# Side-chain replacements in a minibinder against a Stenotrophomonas helix-turn-helix protein

The target was a helix-turn-helix domain-containing protein from Stenotrophomonas.

Target sequence: MPQPKTPATVYGKRLRSARVAKGWTQAQLAERIGMVDSVSGATRVSRYETGTHDPDPATAEALAEALGLPVAYFHATSDVLAEIILVVSQLPASKQRAALERIRELSPKKKEGMTQWD

Starting minibinder: NEEDEGDTVDDKIEDIANQILSEVQVLAVKRAEKAKTGKSDEKAEKELIAAIKKKIKLLLKVGGEEALEYLIERLKEEVPDYVPLVKKLIKEVQ

Structure prediction before any mutation:
């Protein structure tokens, strides 16, 4: 029996979540990125999801493109941050700028040269 | 390592279990969509169940009853609502 489990990686968890949200099996995701051998393709995707193997940069880019997500999504260590990336990435550039402005309003503001009178 | 294609029995058990888990996860998504929208994809669900049963047979052949227990422990952790379904499918292939 497999005794030591490969620890789940951030990348692998994000890949699995994105694939499952699309309603795709590992074989279907592999097919979409051009892994035409369905048996070996499903195994490769499975190993990316468990963290047993890391995809090379070209493969990681193809996976992100097939899932419609920026590569950055797959490296977000916080679930909330991952969801922010997901939602914002679906917006046109003008709405991304507006979203950034809204997010900056949540941050504490510190004006240069100010101490206590602002 | 992409070159670790010379897999052990344990590697094969893990690969098959992960593929079963992936198919169960897709089934769960499709059933959640049915509950939300009232529309089902019965052909896709039947094909998923058939694929899961085929892989359960393969898992039993490769790793015996111990591998089926491993699968159930993985399901309890990852897709616990589907443990009863998979236990039923295991009985059907035995």
């Amino acid at each position: 029996m497999p005794q030591p489990k490969t620890p789940a990686t951030v990348y692998g968890k994000r890949l699995r979540s994105a694939r499952v949200a699309k309603g795709w099996t590992q074989a279907q995701l592999a097919e979409r990125i051009g892994m035409v051998d369905s048996v070996s393709g499903a195994t490769r995707v499975s190993r990316y999801e468990t963290g047993t193997h890391d995809p090379d940069p070209a493969t990681a880019e193809a996976l992100a493109e097939a899932l419609g997500l920026p590569v950055a999504y797959f490296h977000a260590t916080s679930d909330v941050l991952a969801e922010i990336i997901l939602v914002v990435s679906q917006l046109p550039a003008s709405k991304q700028r507006a979203a950034l402005e809204r997010i900056r309003e949540l941050s504490p503001k510190k004006k240069e040269g100010m101490t206590q009178w602002d | 390592n992409e070159e670790d294609e010379g897999d052990t029995v344990d590697d094969k058990i893990e690969d098959i279990a992960n593929q079963i888990l992936s198919e169960v996860q897709v089934l769960a998504v499709k059933r959640a969509e049915k509950a939300k929208t009232g529309k089902s994809d019965e052909k896709a669900e039947k094909e998923l169940i058939a694929a899961i049963k085929k892989k359960i047979k393969l898992l039993l052949k490769v790793g015996g009853e111990e591998a089926l227990e491993y699968l159930i422990e993985r399901l309890k952790e990852e897709v616990p609502d589907y443990v009863p379904l998979v236990k039923k499918l295991i009985k059907e292939v035995q």

All structures and binding outcomes described here were computed predictions, not experimental measurements.

## Round 1: Gln25 to Glu

Replacing Gln25 with Glu in the binder's first helix gave a predicted gain. The starting design had no reliable placement on the target, whereas Glu25 formed a salt bridge with target Arg16 and packed against target Val20. Glutamate has nearly the shape of glutamine, so its negative charge probably made the difference. This variant became the incumbent, the best design so far.

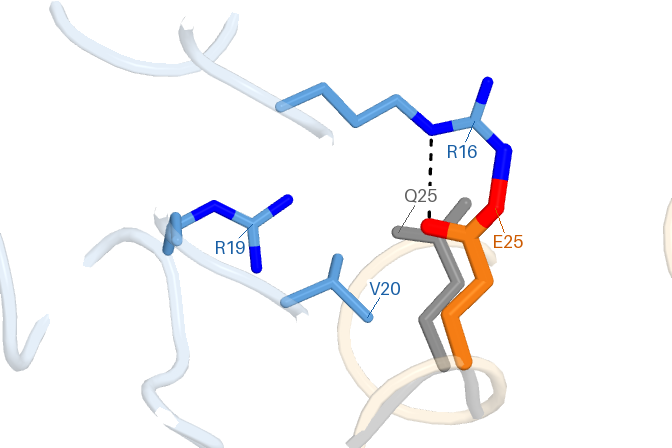
Gln25 to Glu beside target Arg16, Arg19 and Val20, with the old side chain gray, the new one orange and target residues blue. These views use one predicted model apiece and draw its polar contacts as dashes; the text goes by what most predictions agree on, which may be fewer bonds.

## Round 2: Glu2 to Val and Gln19 to Lys

With Glu2 changed to Val and Gln19 to Lys, the binder ranked far worse. Its loop residue Glu2 had made no lasting contact, but Gln19, in the first helix, had packed against target Ala42 and hydrogen-bonded to target Thr43. The variant could not be placed with confidence. Lysine may have been unwelcome near the target's arginines, although its effect was not isolated.

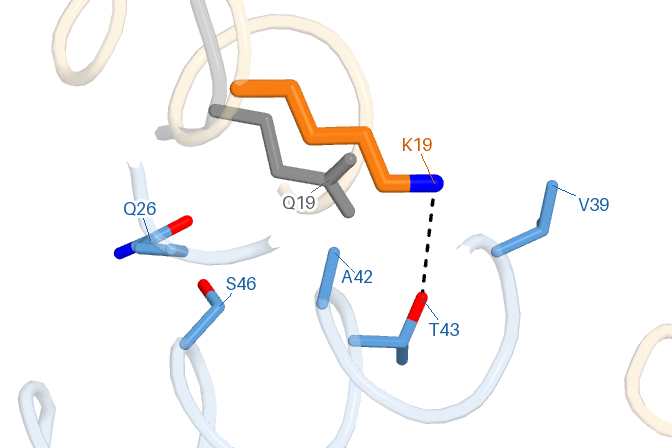
Gln19 to Lys, with target Gln26, Ala42, Thr43 and Ser46.

## Round 3: Asp11 to Ser and Glu14 to Lys

The predicted effect of Asp11 to Ser with Glu14 to Lys was negative. In the incumbent's first helix, Asp11 had grazed target Lys5 and Glu14 had rested against target Pro2. No dependable binding mode remained. Removing one acid and reversing the charge of another plausibly made this stretch less suited to the target's lysine.

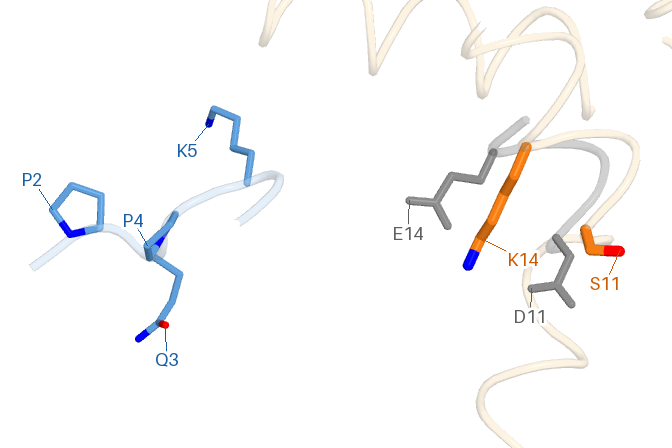
Glu14 to Lys and Asp11 to Ser, near target Pro2 to Lys5.

## Round 4: Glu2 to Val and Glu14 to Asp

Glu2 to Val together with Glu14 to Asp was predicted to be tolerated, ranking about level with the incumbent, which was kept. Binder position 2 still had no steady partner. The shorter Asp14 preserved the packing against target Pro2 and added a salt bridge to target Lys5, without evident benefit. Tolerance of Val2 here pointed to Lys19 as the likelier problem in round 2.

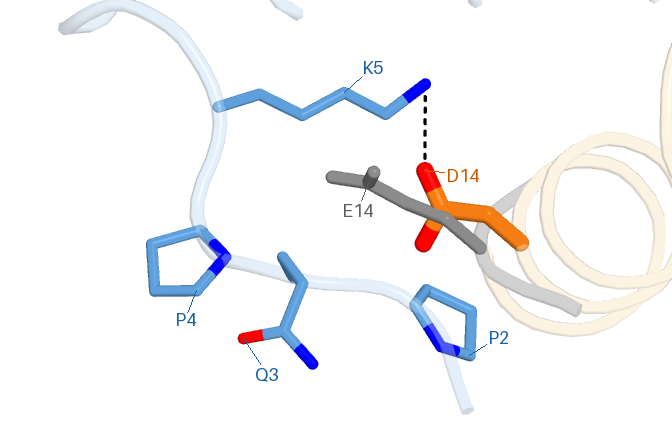
Glu14 to Asp, with target Pro2, Gln3, Pro4 and Lys5.

## Round 5: Asn18 to Ser and Glu25 to Gln

Asn18 to Ser, combined with the return of Glu25 to Gln, ranked worse. Binder Asn18 had only brushed target Gln26, Ser46 and Thr50, while Glu25 had supplied the salt bridge to target Arg16. The variant's placement was uncertain, as the starting design's had been. Losing the charge at position 25 could account for this, though Ser18 may have contributed.

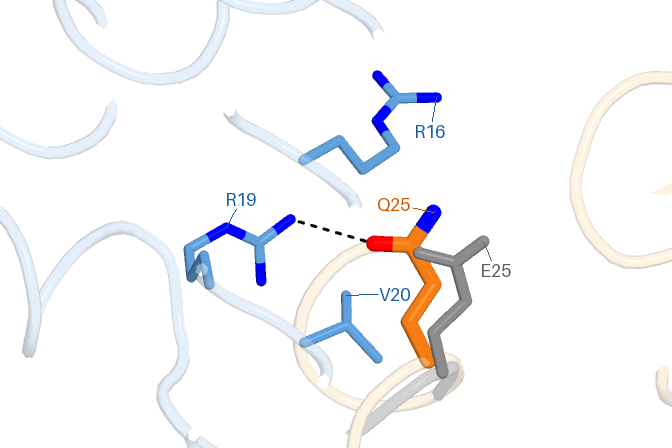
Glu25 to Gln, with target Arg16, Arg19 and Val20.

## Round 6: Glu2 to Ile and Ser22 to Asn

A large predicted loss followed Glu2 to Ile and Ser22 to Asn. Binder Glu2 had no regular partner, whereas Ser22, in the first helix, had hydrogen-bonded to target Arg19 and packed against target Gln26. No reliable complex was obtained. Asparagine can also hydrogen-bond, but it may have been too large for a site that suited a small hydroxyl.

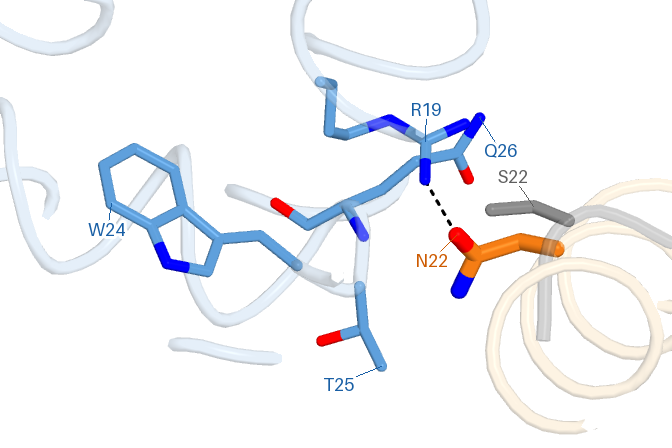
Ser22 to Asn, with target Arg19, Trp24, Thr25 and Gln26.

## Round 7: Asn18 to Met and Glu25 to Leu

Asn18 to Met with Glu25 to Leu was predicted to be severely damaging. Both put hydrophobic side chains into the binder's first helix, and the design lost its defined position on the target. Leucine might pack against target Val20, but it cannot replace the charge pairing with target Arg16. The part played by Met18, at a site of light polar contacts, was unresolved.

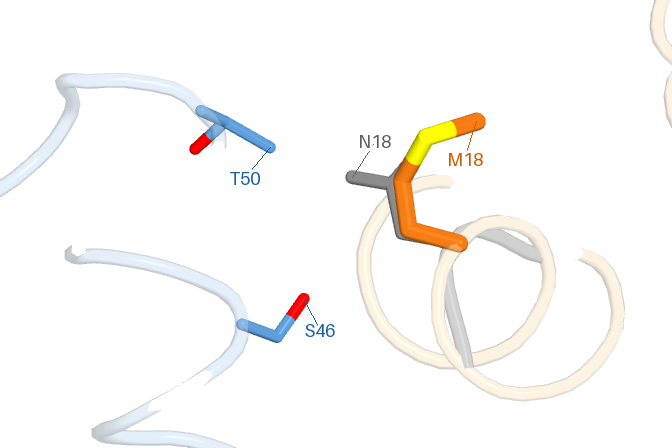
Asn18 to Met beside target Ser46 and Thr50, with the variant superimposed on the earlier design's pose.

## Round 8: Glu23 to Leu and Ala67 to Ser

The variant carrying Glu23 to Leu and Ala67 to Ser ranked better and became the incumbent. In the binder's first helix, Leu23 packed against target Thr25, as the glutamate had. In the third helix, Ser67 sat more closely against target Met1 than alanine had. Leucine may suit the threonine's methyl group without bringing a charge to the contact, but neither replacement was tested alone.

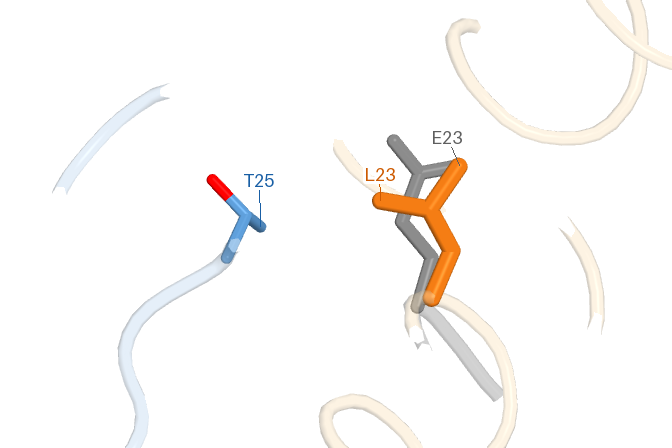
Glu23 to Leu beside target Thr25.

## Round 9: Val29 to Phe

Val29 to Phe left the ranking essentially unchanged and was not adopted. The valine, in the binder's first helix, had just reached target Val20, while the larger ring lay against target Val20, Ala21 and Gly23. Covering more of this surface brought no predicted advantage.

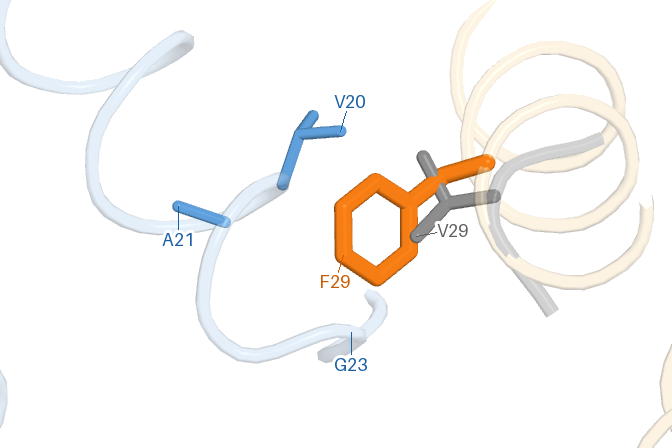
Val29 to Phe, with target Val20, Ala21 and Gly23.

## Round 10: Glu25 to Arg and Lys30 to Thr

For Glu25 to Arg with Lys30 to Thr, the predicted effect was strongly negative. Binder Lys30 had made only glancing contact with target Gly23, whereas Glu25 had been paired with target Arg16. The variant had no credible placement. Repulsion between the new arginine and the target's was the most plausible explanation.

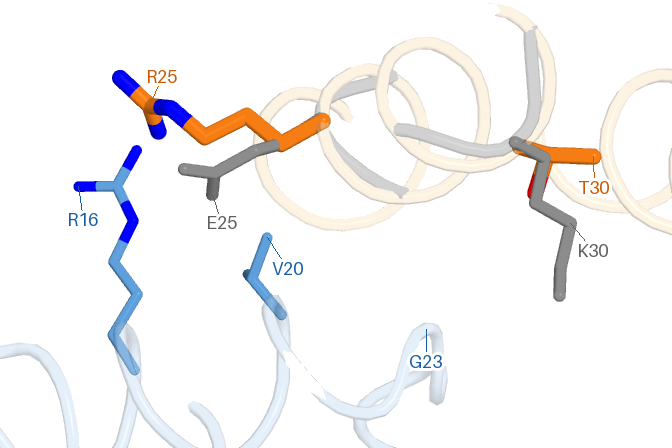
Glu25 to Arg and Lys30 to Thr near target Arg16, Val20 and Gly23, with the variant overlaid on the earlier design's pose.

## Round 11: Asp7 to Leu and Asp11 to Glu

Asp7 to Leu and Asp11 to Glu were together predicted to be advantageous and were carried forward. In the binder's N-terminal loop, Leu7 only skimmed target Arg47, with which Asp7 had formed a salt bridge. Binder Glu3, however, now engaged that arginine through a salt bridge and a backbone hydrogen bond. Position 11 had no steady contact before or after, and binder Ser67 lost its packing against target Met1. The gain may have reflected a better arrangement of the loop around the arginine.

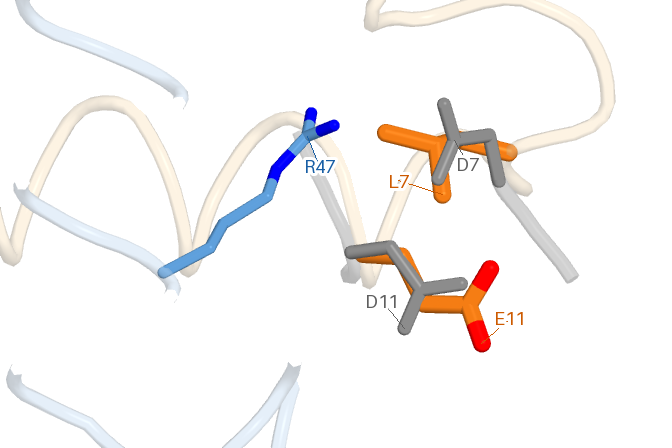
Asp7 to Leu and Asp11 to Glu, shown with target Arg47.

## Round 12: Glu14 to Ile and Asp15 to Gln

Changing Glu14 to Ile and Asp15 to Gln produced a large predicted loss. In the binder's first helix, Glu14 had packed against target Pro2 and Asp15 had formed a salt bridge with target Arg47. Without these acids, the binder could not be positioned reliably. Neutral glutamine cannot form that bridge, and isoleucine offers no charge to the nearby target Lys5, so either change may have mattered.

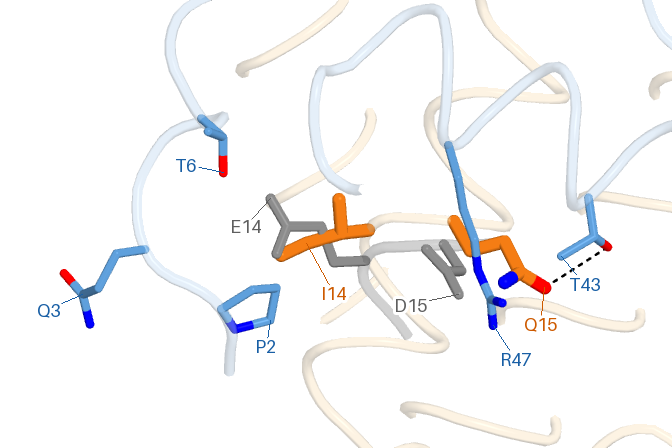
Glu14 to Ile and Asp15 to Gln, with target Pro2, Thr43 and Arg47.

## Round 13: Gly63 to Met and Ser67 to Lys

Gly63 to Met with Ser67 to Lys ranked far worse. The small original residues, in the binder's second and third helices, had lightly touched target Met1, and neither longer replacement kept a steady contact. Binder Asp10 lost its hydrogen bond to the backbone of target Met1, and binder Glu3 lost its hold on target Arg47. The added bulk may have disturbed the seating of the target's N-terminus.

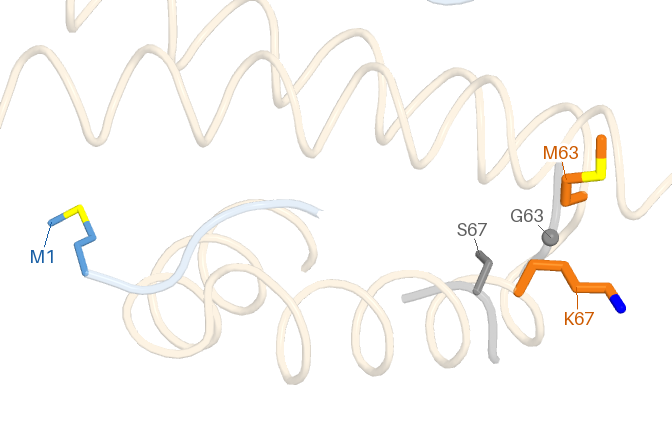
Gly63 to Met and Ser67 to Lys, with target Met1.

## Round 14: Gln19 to Arg and Glu25 to Asp

Gln19 to Arg plus Glu25 to Asp was predicted to be highly damaging, leaving no well-defined complex. In the incumbent, Gln19 hydrogen-bonded to target Thr43 and packed against target Ser46. Arginine, like lysine earlier, brought positive charge to a basic surface. Binder Asp25 kept its charge but may have been too short to reach target Arg16. The two effects could not be separated.

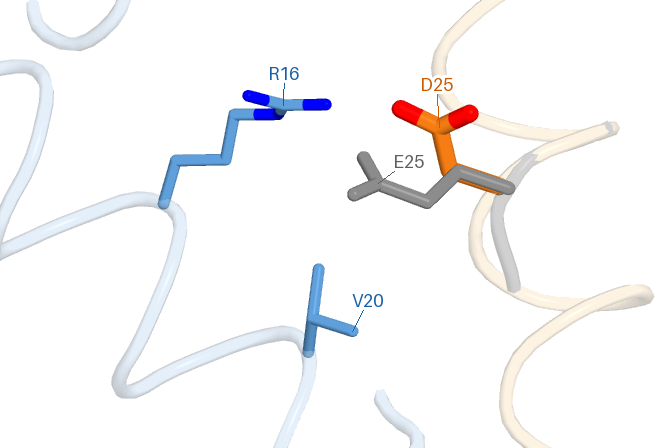
Glu25 to Asp near target Arg16 and Val20, with the variant superimposed on the earlier design's pose.

## Round 15: Glu11 to Asp and Glu25 to Gln

Reverting Glu11 to Asp and Glu25 to Gln gave a steep predicted loss, and the binder's placement again became uncertain. Its Glu11 had made no persistent contact, and aspartate had served there in earlier incumbents. The missing salt bridge between binder position 25 and target Arg16 was therefore the likelier cause.

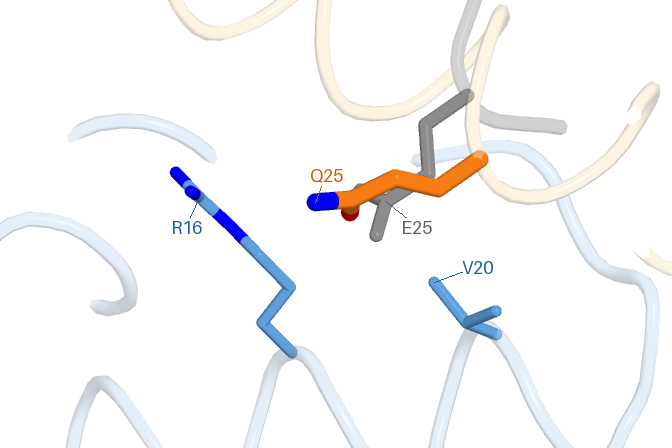
Glu25 to Gln, with target Arg16 and Val20.

## Round 16: Gln19 to Leu and Leu23 to Met

The predicted effect of Gln19 to Leu with Leu23 to Met was neutral, and the incumbent stayed. Binder Leu19 packed against target Ala42 in place of glutamine's contacts with target Thr43 and Ser46, while binder Met23 only grazed target Thr25. Binder Glu3 and Asp4 also let go of target Arg47. The level ranking suggested that neither these loop contacts nor the hydrogen bond at position 19 were indispensable.

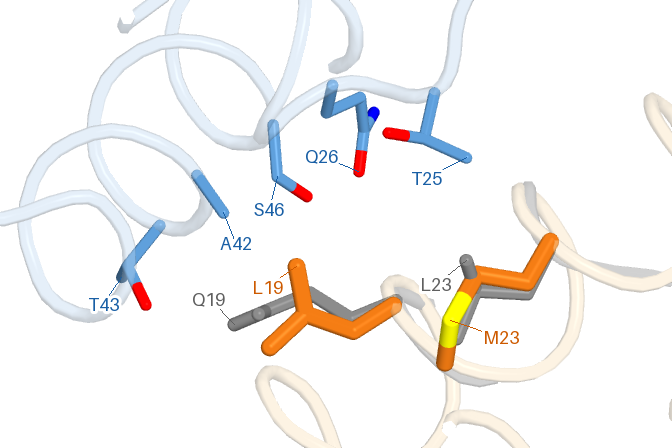
Gln19 to Leu and Leu23 to Met, with target Thr25, Ala42, Thr43 and Ser46.

## Round 17: Asp15 to Glu and Glu66 to Met

With Asp15 to Glu and Glu66 to Met, the design ranked worse. Binder Glu15 retained the salt bridge to target Arg47, and Met66, in the third helix, still packed against target Met1. Elsewhere, binder Gln19 lost its packing against target Ser46, and binder Ser22 its hydrogen bond to target Gln26. The longer acid may have shifted the first helix, but the contacts did not establish this.

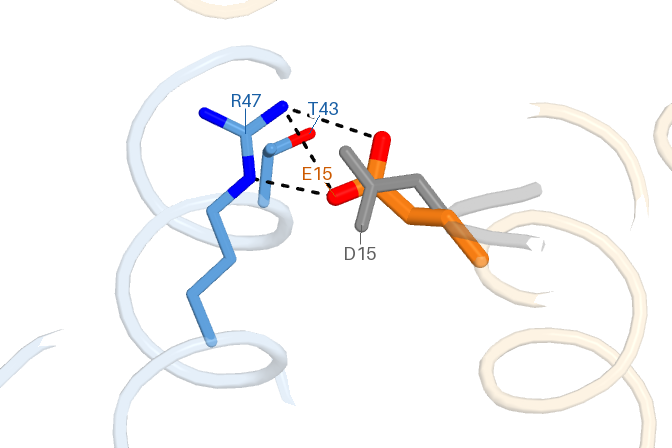
Asp15 to Glu, with target Thr43 and Arg47.

## Round 18: Ile13 to Val and Arg74 to Leu

Ile13 to Val with Arg74 to Leu brought a large predicted loss. Val13, in the binder's first helix, still packed against target Met1 and Pro2, and position 74, in the third, had no stable target contact in either form. Binder Val26 gained packing against target Gly23, while binder Glu3 and Asp4 disengaged from target Arg47. Those loop contacts had also vanished in round 16 without penalty, so the contacts did not explain the size of the loss.

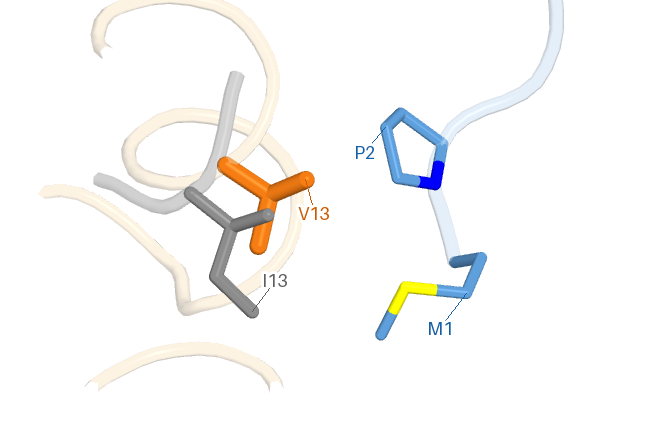
Ile13 to Val, with target Met1 and Pro2.

## Round 19: Ser67 to Ala and Val79 to Phe

Ser67 to Ala together with Val79 to Phe ranked better, and both were retained. The binder's restored Ala67 touched target Met1 lightly, as serine had. Its loop residue Phe79 just reached target Arg16, with which valine had made no steady contact. An aromatic ring can interact favorably with arginine, but so slight a contact did not clearly explain the gain.

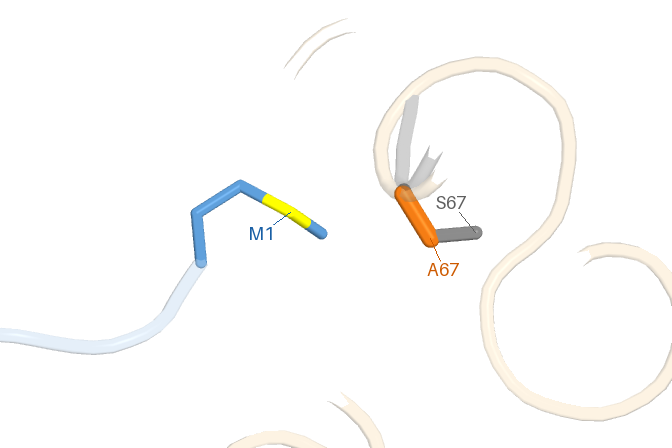
Ser67 to Ala beside target Met1.

## Final design and the target's preferences

The round 19 variant was the best overall, ranking far better than the start and having a confidently predicted interface. Its net replacements were Asp7 to Leu, Asp11 to Glu, Glu23 to Leu, Gln25 to Glu and Val79 to Phe.

Final minibinder: NEEDEGLTVDEKIEDIANQILSLVEVLAVKRAEKAKTGKSDEKAEKELIAAIKKKIKLLLKVGGEEALEYLIERLKEEFPDYVPLVKKLIKEVQ

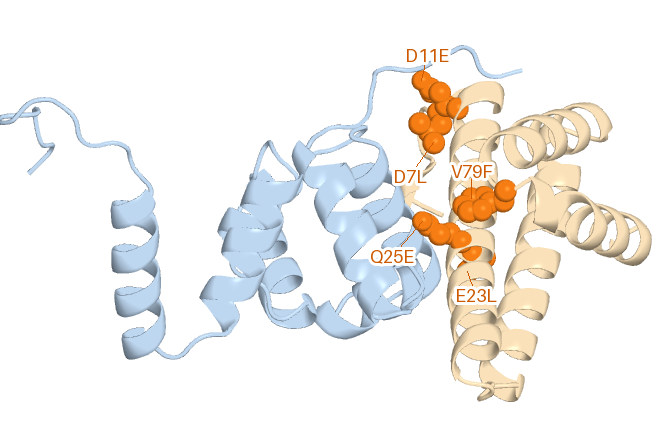
The whole final complex, with the target pale blue, the binder pale orange and side chains that differ from the start as orange spheres.

The predictions favored a binder that presented acidic side chains to the target's arginines. The clearest case was binder Glu25 against target Arg16 and Val20, the only replacement to give a gain by itself. Every variant that substituted it ranked worse, although each carried a second change. Binder Asp15, Asp4 and Glu3 engaged target Arg47, with Glu3 also forming a salt bridge to target Arg44.

In the middle of the binder's first helix, the predictions favored a small Ser22 hydrogen-bonding to target Arg19 and Gln26, and an uncharged residue at position 19, where glutamine bonded to target Thr43 and leucine was tolerated. Binder Asn18 packed against target Thr50, and binder Leu23 and Val26 against target Thr25. The target's Met1 and Pro2 were cradled by binder Asp10, Ile13, Glu14, Glu66 and Tyr70, with either acid accepted at position 14.

Chiefly on the evidence of paired replacements, the predictions argued against positive charge at binder positions 14, 19 and 25, loss of the acids at 14 and 15, a larger residue at 22, and long side chains at 63 and 67.